Q: The target is a helix-turn-helix protein from Serinibacter salmoneus: MSVDMDRMTGAELRARRHRLGVQGPWMADRLGVRQDTYRRWESGRDPIPVRVRDEVAAVEDITDQWVETVREWIEDTGQSAPWDPLPHAQPDMVAQPQWWLQVVLRAIED

The starting nanobody, numbered sequentially along its chain, is: QVQLQESGGGLVQAGGSLRLSCAASGSLSRGNFMGWYRQAPGKQREFVAISFSRSKVYAGSVKGRFTISRDNAKNTVYLQMNSLEPEDTAVYYCNVYDEGRDYWGQGTQVTVSA

This is the structural model for those sequences.
């Protein structure tokens, strides 16, 4: 039961990447692998190393920190949701087309 | 126009601690962010930590070892760096982001010897 329990499926990896709003090439680079290796992981052609779950979780943790930061920013300043990126917190992630939009959407959902 | 003055860098042995300070002169809006970046020789400047009010965001490599804090009355941001490693050696830059503008300090050298 414990063997391979923590391996992500390709479908889970793809779903979590889409929830983050980052592109496949960006995630491949962040995980330290070639783009073709990454594509084979997402498609289910190759098994995903156990370590990848923690590495994806680290990206999600930074994103969660920004979600909370945006919530407080809206509360403290009284301004409308900051659809344009606020700061240089994660310069490589801010360049991803949907990442900041996902941060803002999550911050305002409550 | 905002100007920044960093202080507190220096030489420390691995496992040691340093506290960086950065004072901002000039007016800042309520929506300002204050933070820290670093640049090691031959590498690109990288994010370390940023603070807004009570909220803080850390790079994964420093989370748990570094603590950002601010004194709003003095417009000053601090970086408490504990459990320093040789890989933390860099010039540390204070950053303020306010109303669409970035302001940068001149940097302070932190050197961590093995």
């Amino acid at each position: 039961m414990s063997v391979d329990m923590d391996r992500m499926t390709g479908a889970e990896l793809r779903a979590r990447r889409h929830r983050l709003g980052v592109q496949g090439p960006w995630m491949a680079d962040r995980l330290g692998v070639r783009q073709d290796t990454y594509r084979r992981w997402e498609s289910g052609r190759d098994p995903i190393p156990v370590r990848v779950r923690d590495e994806v979780a680290a990206v999600e943790d930074i994103t969660d920190q920004w979600v909370e930061t945006v919530r407080e920013w809206i509360e403290d300043t009284g301004q409308s949701a900051p659809w344009d990126p606020l700061p240089h917190a994660q310069p490589d992630m801010v360049a991803q087309p949907q990442w900041w939009l996902q941060v803002v959407l999550r911050a305002i959902e409550d | 126009q905002v100007q920044l003055q960093e202080s507190g860098g220096g030489l420390v042995q691995a496992g040691g601690s340093l506290r960086l300070s950065c004072a901002a002169s000039g007016s800042l809006s309520r929506g300002n962010f204050m933070g820290w970046y670093r640049q090691a020789p031959g590498k690109q400047r990288e994010f370390v930590a940023i603070s807004f009010s009570r909220s803080k965001v850390y790079a994964g490599s420093v989370k748990g070892r570094f603590t950002i804090s601010r004194d709003n009355a003095k417009n000053t941001v601090y970086l408490q760096m504990n459990s320093l490693e040789p890989e933390d050696t860099a010039v540390y830059y204070c950053n303020v982001y306010d109303e669409g503008r970035d302001y940068w300090g001149q940097g302070t050298q932190v050197t961590v010897s093995a």

A: All structures here, and all verdicts on whether binding rises, falls or holds, are computed rather than measured.

Q: What happens with p.Ser53Gly and p.Tyr58Ser in the binder's CDR2? Ser53 hydrogen-bonds to target Glu72 and Asp76, and Tyr58's backbone bonds to target Gln65.

A: Predicted affinity decreases sharply, and no reliable complex emerges. Glycine lacks serine's hydroxyl and may loosen the loop, but either edit could be responsible. The starting design remains the baseline.

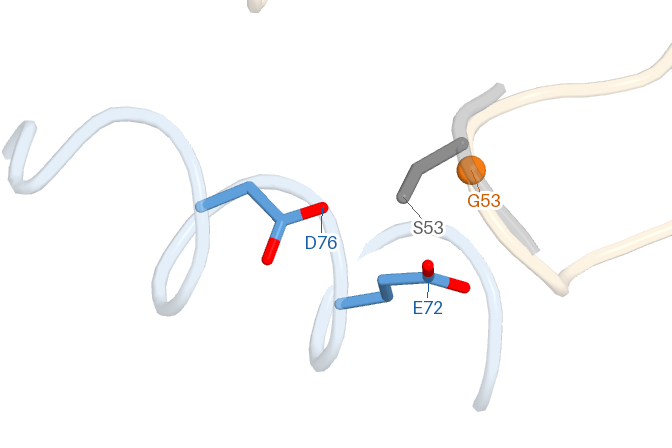
The p.Ser53Gly edit (old side chain gray, new orange) beside target Glu72 and Asp76 (blue). These views use one predicted model apiece and draw its polar contacts as dashes; some don't hold up in repeat predictions, and the text doesn't count them.

Q: What about p.Phe33Met in CDR1 with p.Tyr97Phe in CDR3? Phe33 rests against target Trp66, Thr69, Trp73 and Leu86. Tyr97 touches target Leu86 and Pro87 and hydrogen-bonds to the Leu86 backbone.

A: There is a large decrease in predicted affinity, again without a dependable pose. Losing a rigid ring from a hydrophobic patch could hurt, as could losing the tyrosine hydroxyl.

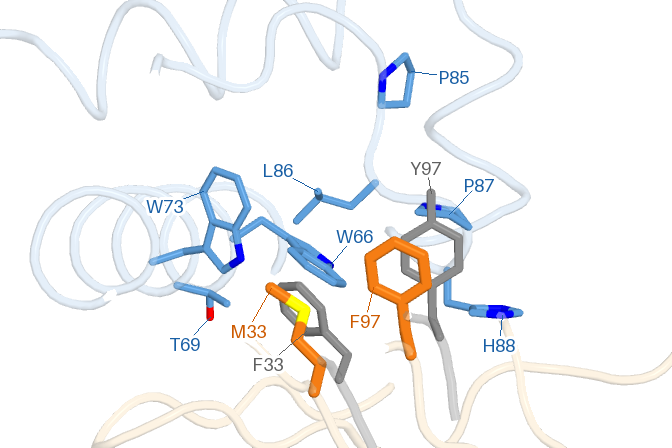
The p.Phe33Met and p.Tyr97Phe edits with target Trp66, Thr69, Trp73, Leu86 and Pro87.

Q: And p.Phe33Trp, at that same patch, with p.Tyr58Ile, where the backbone meets target Gln65?

A: Predicted affinity increases, and both edits enter the baseline. Trp33 keeps phenylalanine's partners and adds target Pro87, while Ile58 preserves the backbone bond. Binder Phe47 also reaches target Pro91, though binder Phe52 and Ser53 stop packing against target Glu72. The larger indole plausibly bridges the target's helix and loop better, but its share of the gain is not isolated.

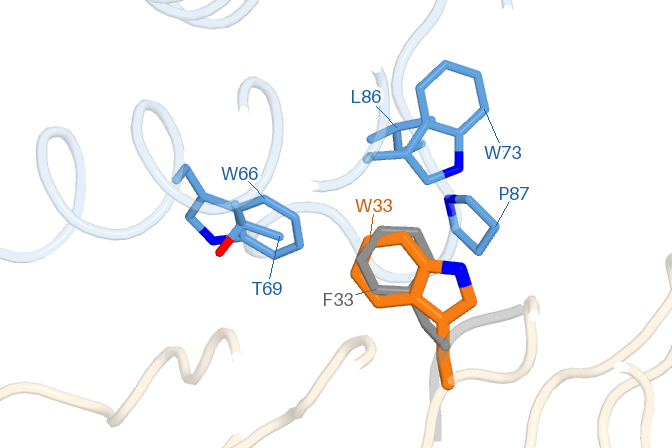
The p.Phe33Trp edit among target Trp66, Thr69, Trp73, Leu86 and Pro87.

Q: In CDR2, Phe52 lies against Trp73 and Asp76 on the target's helix. What does p.Phe52Pro do?

A: It decreases predicted affinity steeply. Pro52 touches target Thr69 and Trp73 but not Asp76, and contacts shift elsewhere, with binder CDR1 gaining hydrogen bonds and binder Phe47 leaving target Pro91. Proline has no aromatic face and constrains the backbone, either of which may unsettle the fit.

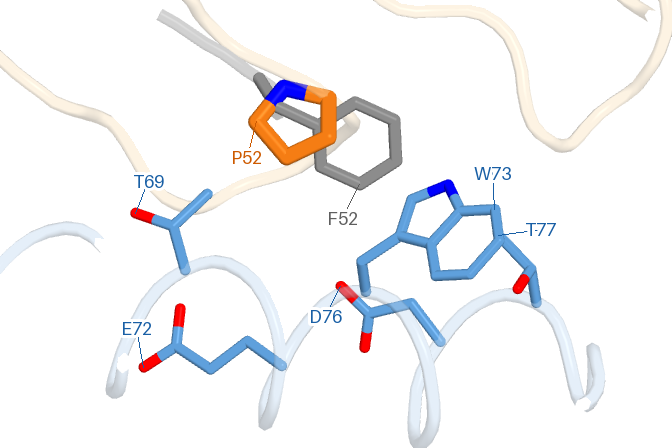
The p.Phe52Pro edit near target Thr69, Trp73 and Asp76.

Q: How does p.Ser53Ala with p.Tyr97Phe fare? Ser53 bonds to target Glu72 and Asp76, and Tyr97 now leans on target Pro87 and His88.

A: Predicted affinity decreases greatly. Ala53 merely packs against target Glu72, and Phe97 keeps target Pro87 but loses His88. Each edit removes a hydroxyl. The lost serine bonds are a possible cause, but the effects cannot be separated.

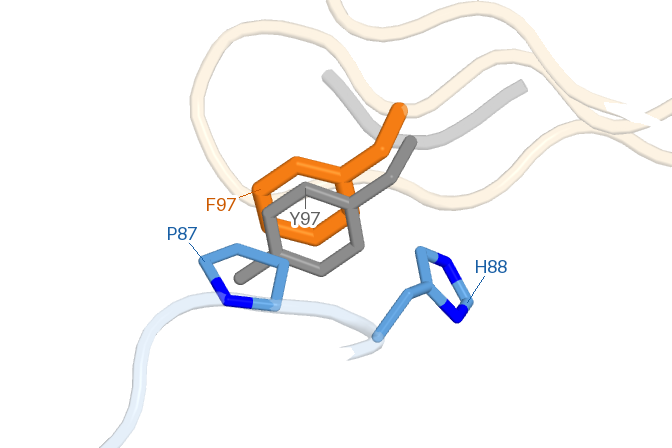
The p.Tyr97Phe edit beside target Pro87 and His88.

Q: Suppose p.Phe52Ile replaces the ring against target Trp73 and Asp76, while p.Asn95Arg replaces a CDR3 residue hydrogen-bonded to target His88.

A: The result is a severe decrease in predicted affinity, with no trustworthy placement of the binder. Isoleucine may substitute poorly for a flat ring, or the long, charged arginine may crowd the histidine.

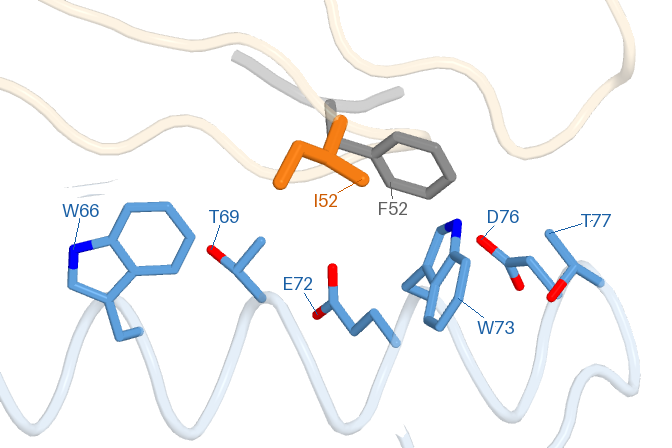
The p.Phe52Ile edit near target Glu72, Trp73 and Asp76.

Q: What of p.Arg54His with p.Tyr97Val? CDR2's Arg54 meets target Glu72 through packing, a salt bridge and a backbone hydrogen bond, while Tyr97 touches target Pro87 and His88.

A: Predicted affinity decreases. His54 retains only the backbone bond. Val97 still touches both loop residues, but binder Asp102 loses its bond to target His88. A shorter, mostly neutral histidine probably suits the acidic surface less than arginine, though the valine may contribute.

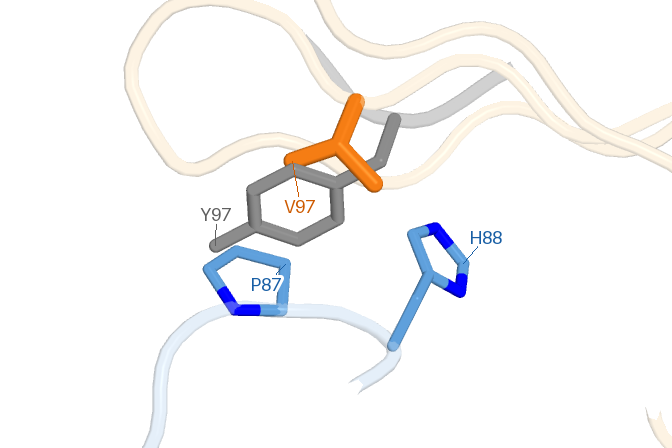
The p.Tyr97Val edit beside target Pro87 and His88.

Q: And p.Asn95Asp alone, at the hydrogen bond to target His88?

A: This decreases predicted affinity. Asp95 keeps the bond and also packs against the histidine, while binder Ser53 loses its bond to target Asp76. The local contacts do not explain the decline, though partly burying a charge could be costly.

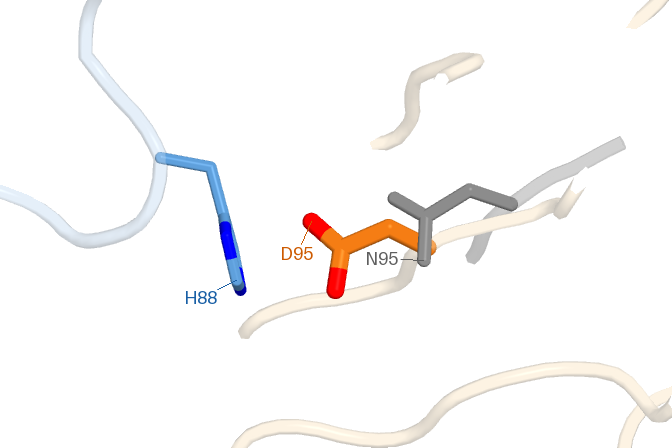
The p.Asn95Asp edit beside target His88.

Q: CDR3's Asp102 also hydrogen-bonds to target His88. What comes of p.Asp102Tyr?

A: Predicted affinity increases, so Tyr102 joins the baseline. It packs against target His88 and bonds to that residue's backbone. Binder Trp33 trades target Trp73 for His88, and binder Phe47 and Ile50 lose contact with target Pro91 and Trp66, respectively. Tyrosine likely helps by offering both a ring to enclose the histidine and a hydroxyl for hydrogen bonding.

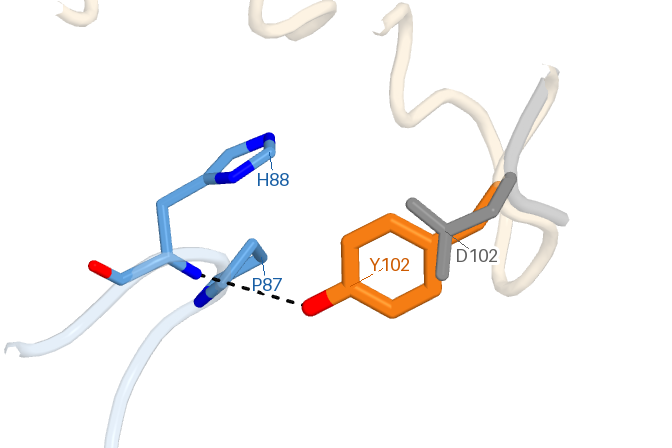
The p.Asp102Tyr edit with target Pro87 and His88.

Q: Gly31 in CDR1 has no lasting contact with the target in this baseline. Does p.Gly31Ala matter?

A: Predicted affinity is essentially unchanged. Ala31 makes no consistent contact either, so the methyl group seems simply tolerated. It is not carried forward.

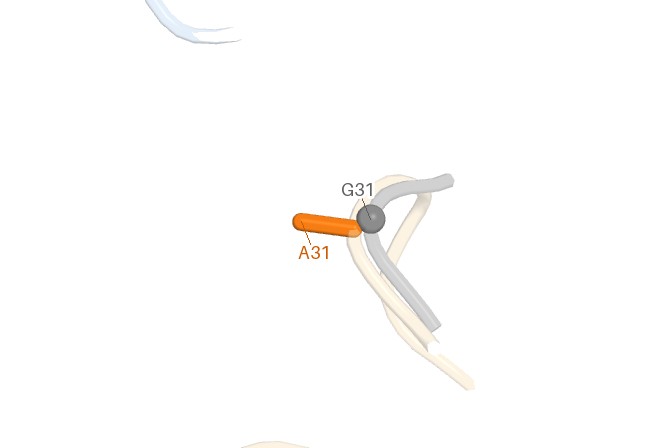
The p.Gly31Ala edit, with no target residue close enough to draw.

Q: What does p.Phe52Trp do against target Trp73 and Asp76?

A: It leaves predicted affinity about level, and the baseline stands. Trp52 keeps those partners and adds target Glu72 and Thr77, while binder Ile50 regains target Trp66. The site apparently accepts a larger aromatic ring without rewarding the extra contact.

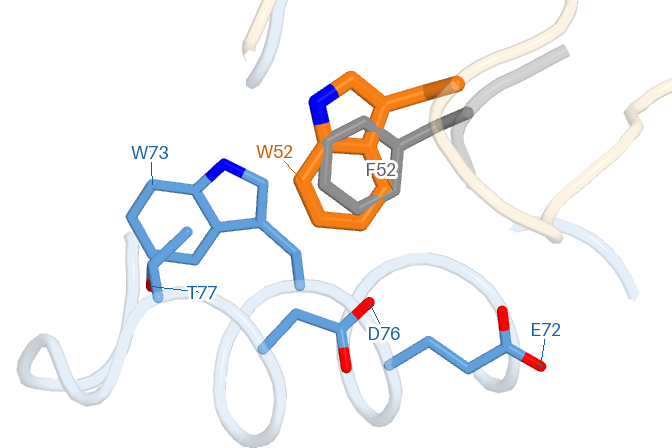
The p.Phe52Trp edit with target Glu72, Trp73, Asp76 and Thr77.

Q: CDR2's Val57 nestles against Ile62, Gln65 and Trp66 on the target's helix. What about p.Val57Gly?

A: Predicted affinity decreases drastically, and the binder finds no convincing pose. Glycine probably leaves a hydrophobic gap and makes the strand more flexible, beside the backbone bond from binder Ile58.

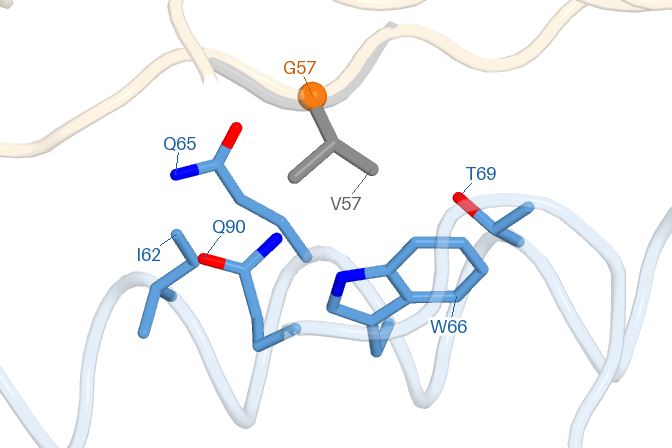
The p.Val57Gly variant laid onto the earlier design's pose, near target Ile62, Gln65 and Trp66.

Q: How about p.Arg54Asn, at the salt bridge to target Glu72, with p.Ile58Asn, at the backbone bond to target Gln65?

A: A large decrease in predicted affinity follows, and the binding arrangement is uncertain. Asparagine cannot form a salt bridge, and at binder position 58 it may support the strand less well than isoleucine. Neither explanation is isolated.

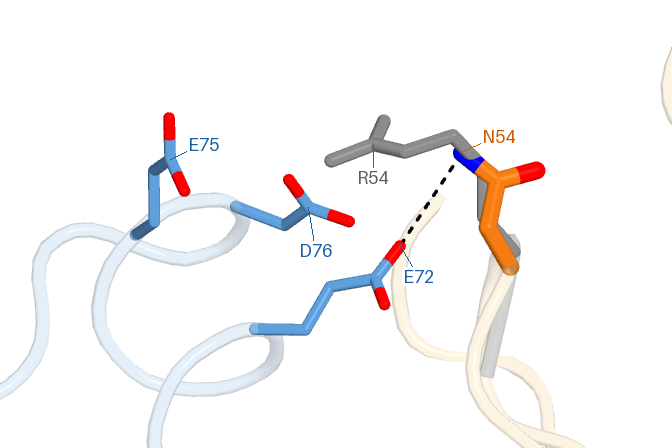
The p.Arg54Asn edit near target Glu72, Glu75 and Asp76.

Q: What is the effect of p.Phe52Asn, where the ring meets target Trp73 and Asp76?

A: Predicted affinity decreases heavily, leaving no credible pose. Alongside the proline and tryptophan results, this suggests that the position prefers an aromatic ring, which a small amide cannot replace.

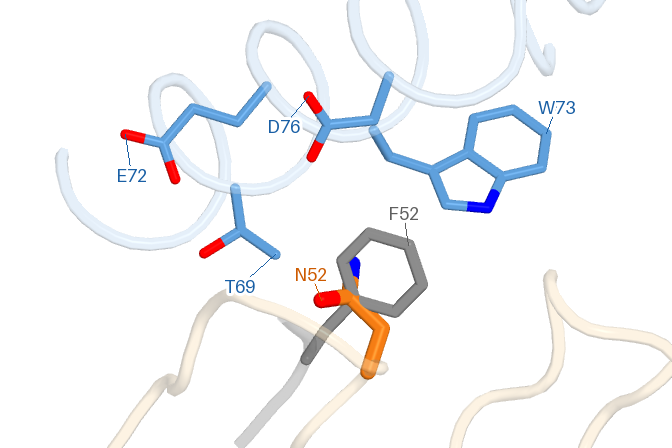
The p.Phe52Asn edit near target Thr69, Glu72, Trp73 and Asp76.

Q: And p.Ile50Val with p.Phe52His? CDR2's Ile50 touches target His88, and Phe52 still meets target Trp73 and Asp76.

A: Together they increase predicted affinity and become part of the baseline. Val50 contacts both target Trp66 and His88, whereas His52 only grazes target Trp73. Binder Ser53 loses its bonds to target Glu72 and Asp76, and binder Arg54 its backbone bond to Glu72. The smaller valine might seat the binder better while histidine preserves a ring, but the contacts do not clearly explain the gain or assign credit.

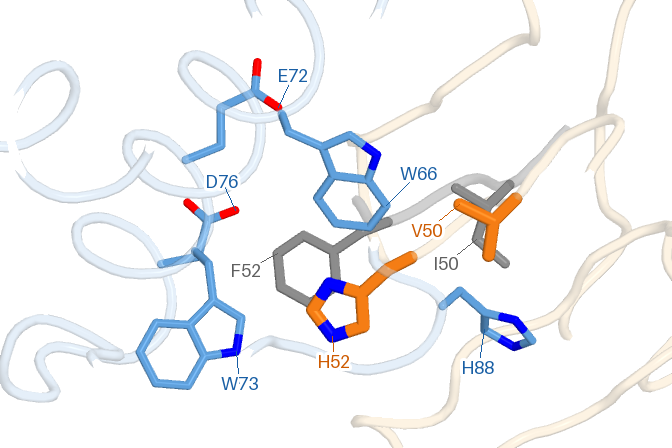
The p.Ile50Val and p.Phe52His edits with target Trp66, Trp73 and His88.

Q: Arg54 now packs against target Glu72 and forms salt bridges with target Glu75 and Asp76, while CDR2's Ala59 just brushes target Ile62. What happens with p.Arg54Lys and p.Ala59Pro?

A: The pair greatly decreases predicted affinity. Lys54 hardly reaches target Glu72 and Asp76, although Pro59 packs against target Ile62 and binder Ser53 regains its bond to Asp76. Arginine's broad guanidinium group may span these acids better than lysine's amine, or proline may distort the backbone.

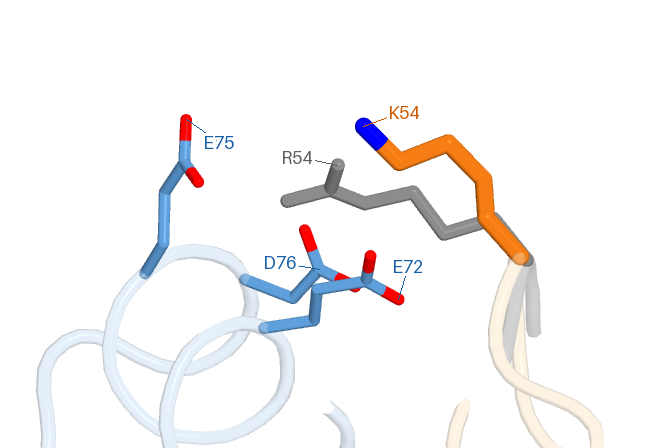
The p.Arg54Lys edit with target Glu72, Glu75 and Asp76.

Q: What about p.Ser53Phe with p.Ser55Gly in CDR2? Ser53 only skims target Asp76, while Ser55 touches target Thr69 and hydrogen-bonds to target Glu72.

A: Predicted affinity decreases by a wide margin. Phe53 packs against target Asp76, and binder His52 against target Trp73, but Gly55 loses target Thr69 and bonds to Glu72 only through its backbone. A hydrophobic ring beside an acid and the missing Ser55 hydroxyl are both plausible costs.

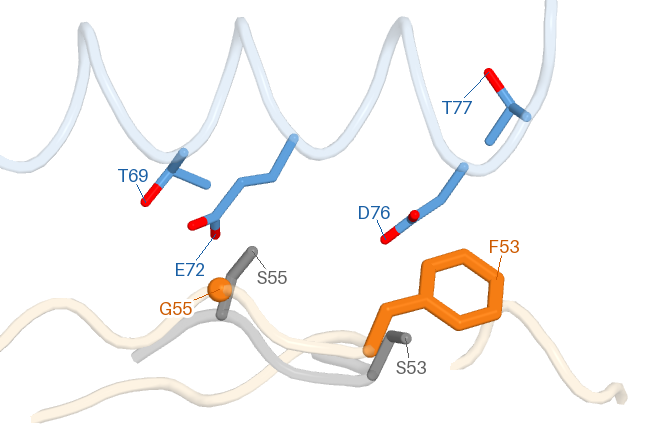
The p.Ser53Phe and p.Ser55Gly edits near target Thr69, Glu72 and Asp76.

Q: Tyr97 now rests on target Pro87. How does p.Tyr97Ile do?

A: It brings a large decrease in predicted affinity and no well-defined complex. Aromatic rings often stack well on proline, but the designs carrying Phe97 also declined, and the one carrying Val97 declined less. Those had second edits, so tyrosine appears preferred without a clear reason why.

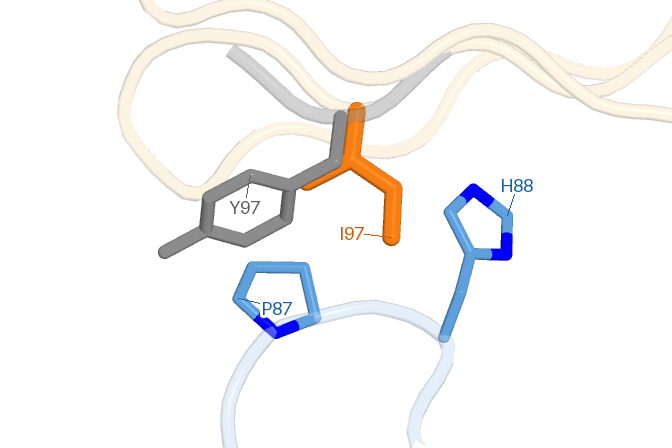
The p.Tyr97Ile edit beside target Pro87 and His88.

Q: Which design is best overall?

A: The baseline carrying p.Phe33Trp, p.Ile50Val, p.Phe52His, p.Tyr58Ile and p.Asp102Tyr. Its predicted affinity is far above the starting design's, and its interface is modelled with confidence.

Its sequence is: QVQLQESGGGLVQAGGSLRLSCAASGSLSRGNWMGWYRQAPGKQREFVAVSHSRSKVIAGSVKGRFTISRDNAKNTVYLQMNSLEPEDTAVYYCNVYDEGRYYWGQGTQVTVSA

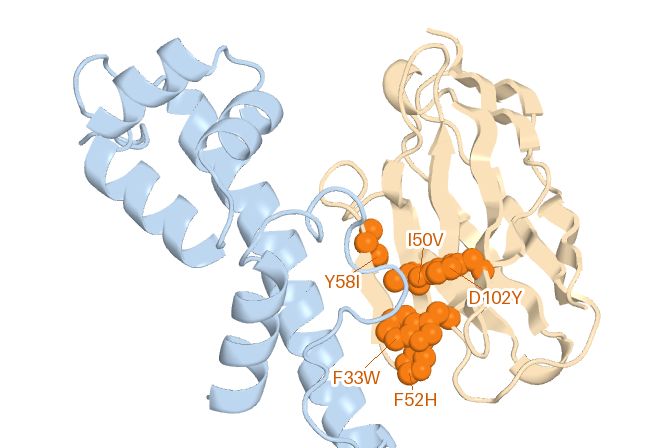
The whole final complex, with the target pale blue, the binder pale orange and side chains that differ from the start as orange spheres.

Q: What does this target want from a binder?

A: The predictions favor hydrophobic coverage of the target's helix and nearby loop. Binder Trp33 spans target Trp66, Thr69 and Leu86 through His88, with valines at binder positions 50 and 57 also against Trp66. Target His88 is surrounded by uncharged binder residues that can hydrogen-bond: Tyr37, Asn95 and Tyr102. Binder Tyr97 covers target Pro87, and framework Phe47 meets target Gln90.

Along the helix, the favored design sets binder Arg54 against target Glu72, Glu75 and Asp76, the binder's Ser55 against Glu72, and its Lys63 against target Asp61. Binder position 58 holds target Gln65 through its backbone, and position 52 appears to need an aromatic ring, though not a large one.

On the binder, the predictions argue against glycine at 57, proline or asparagine at 52, aspartate at 95 and isoleucine at 97. Replacing Ser53, Arg54 or Ser55 also looks risky, although that evidence comes only from paired edits.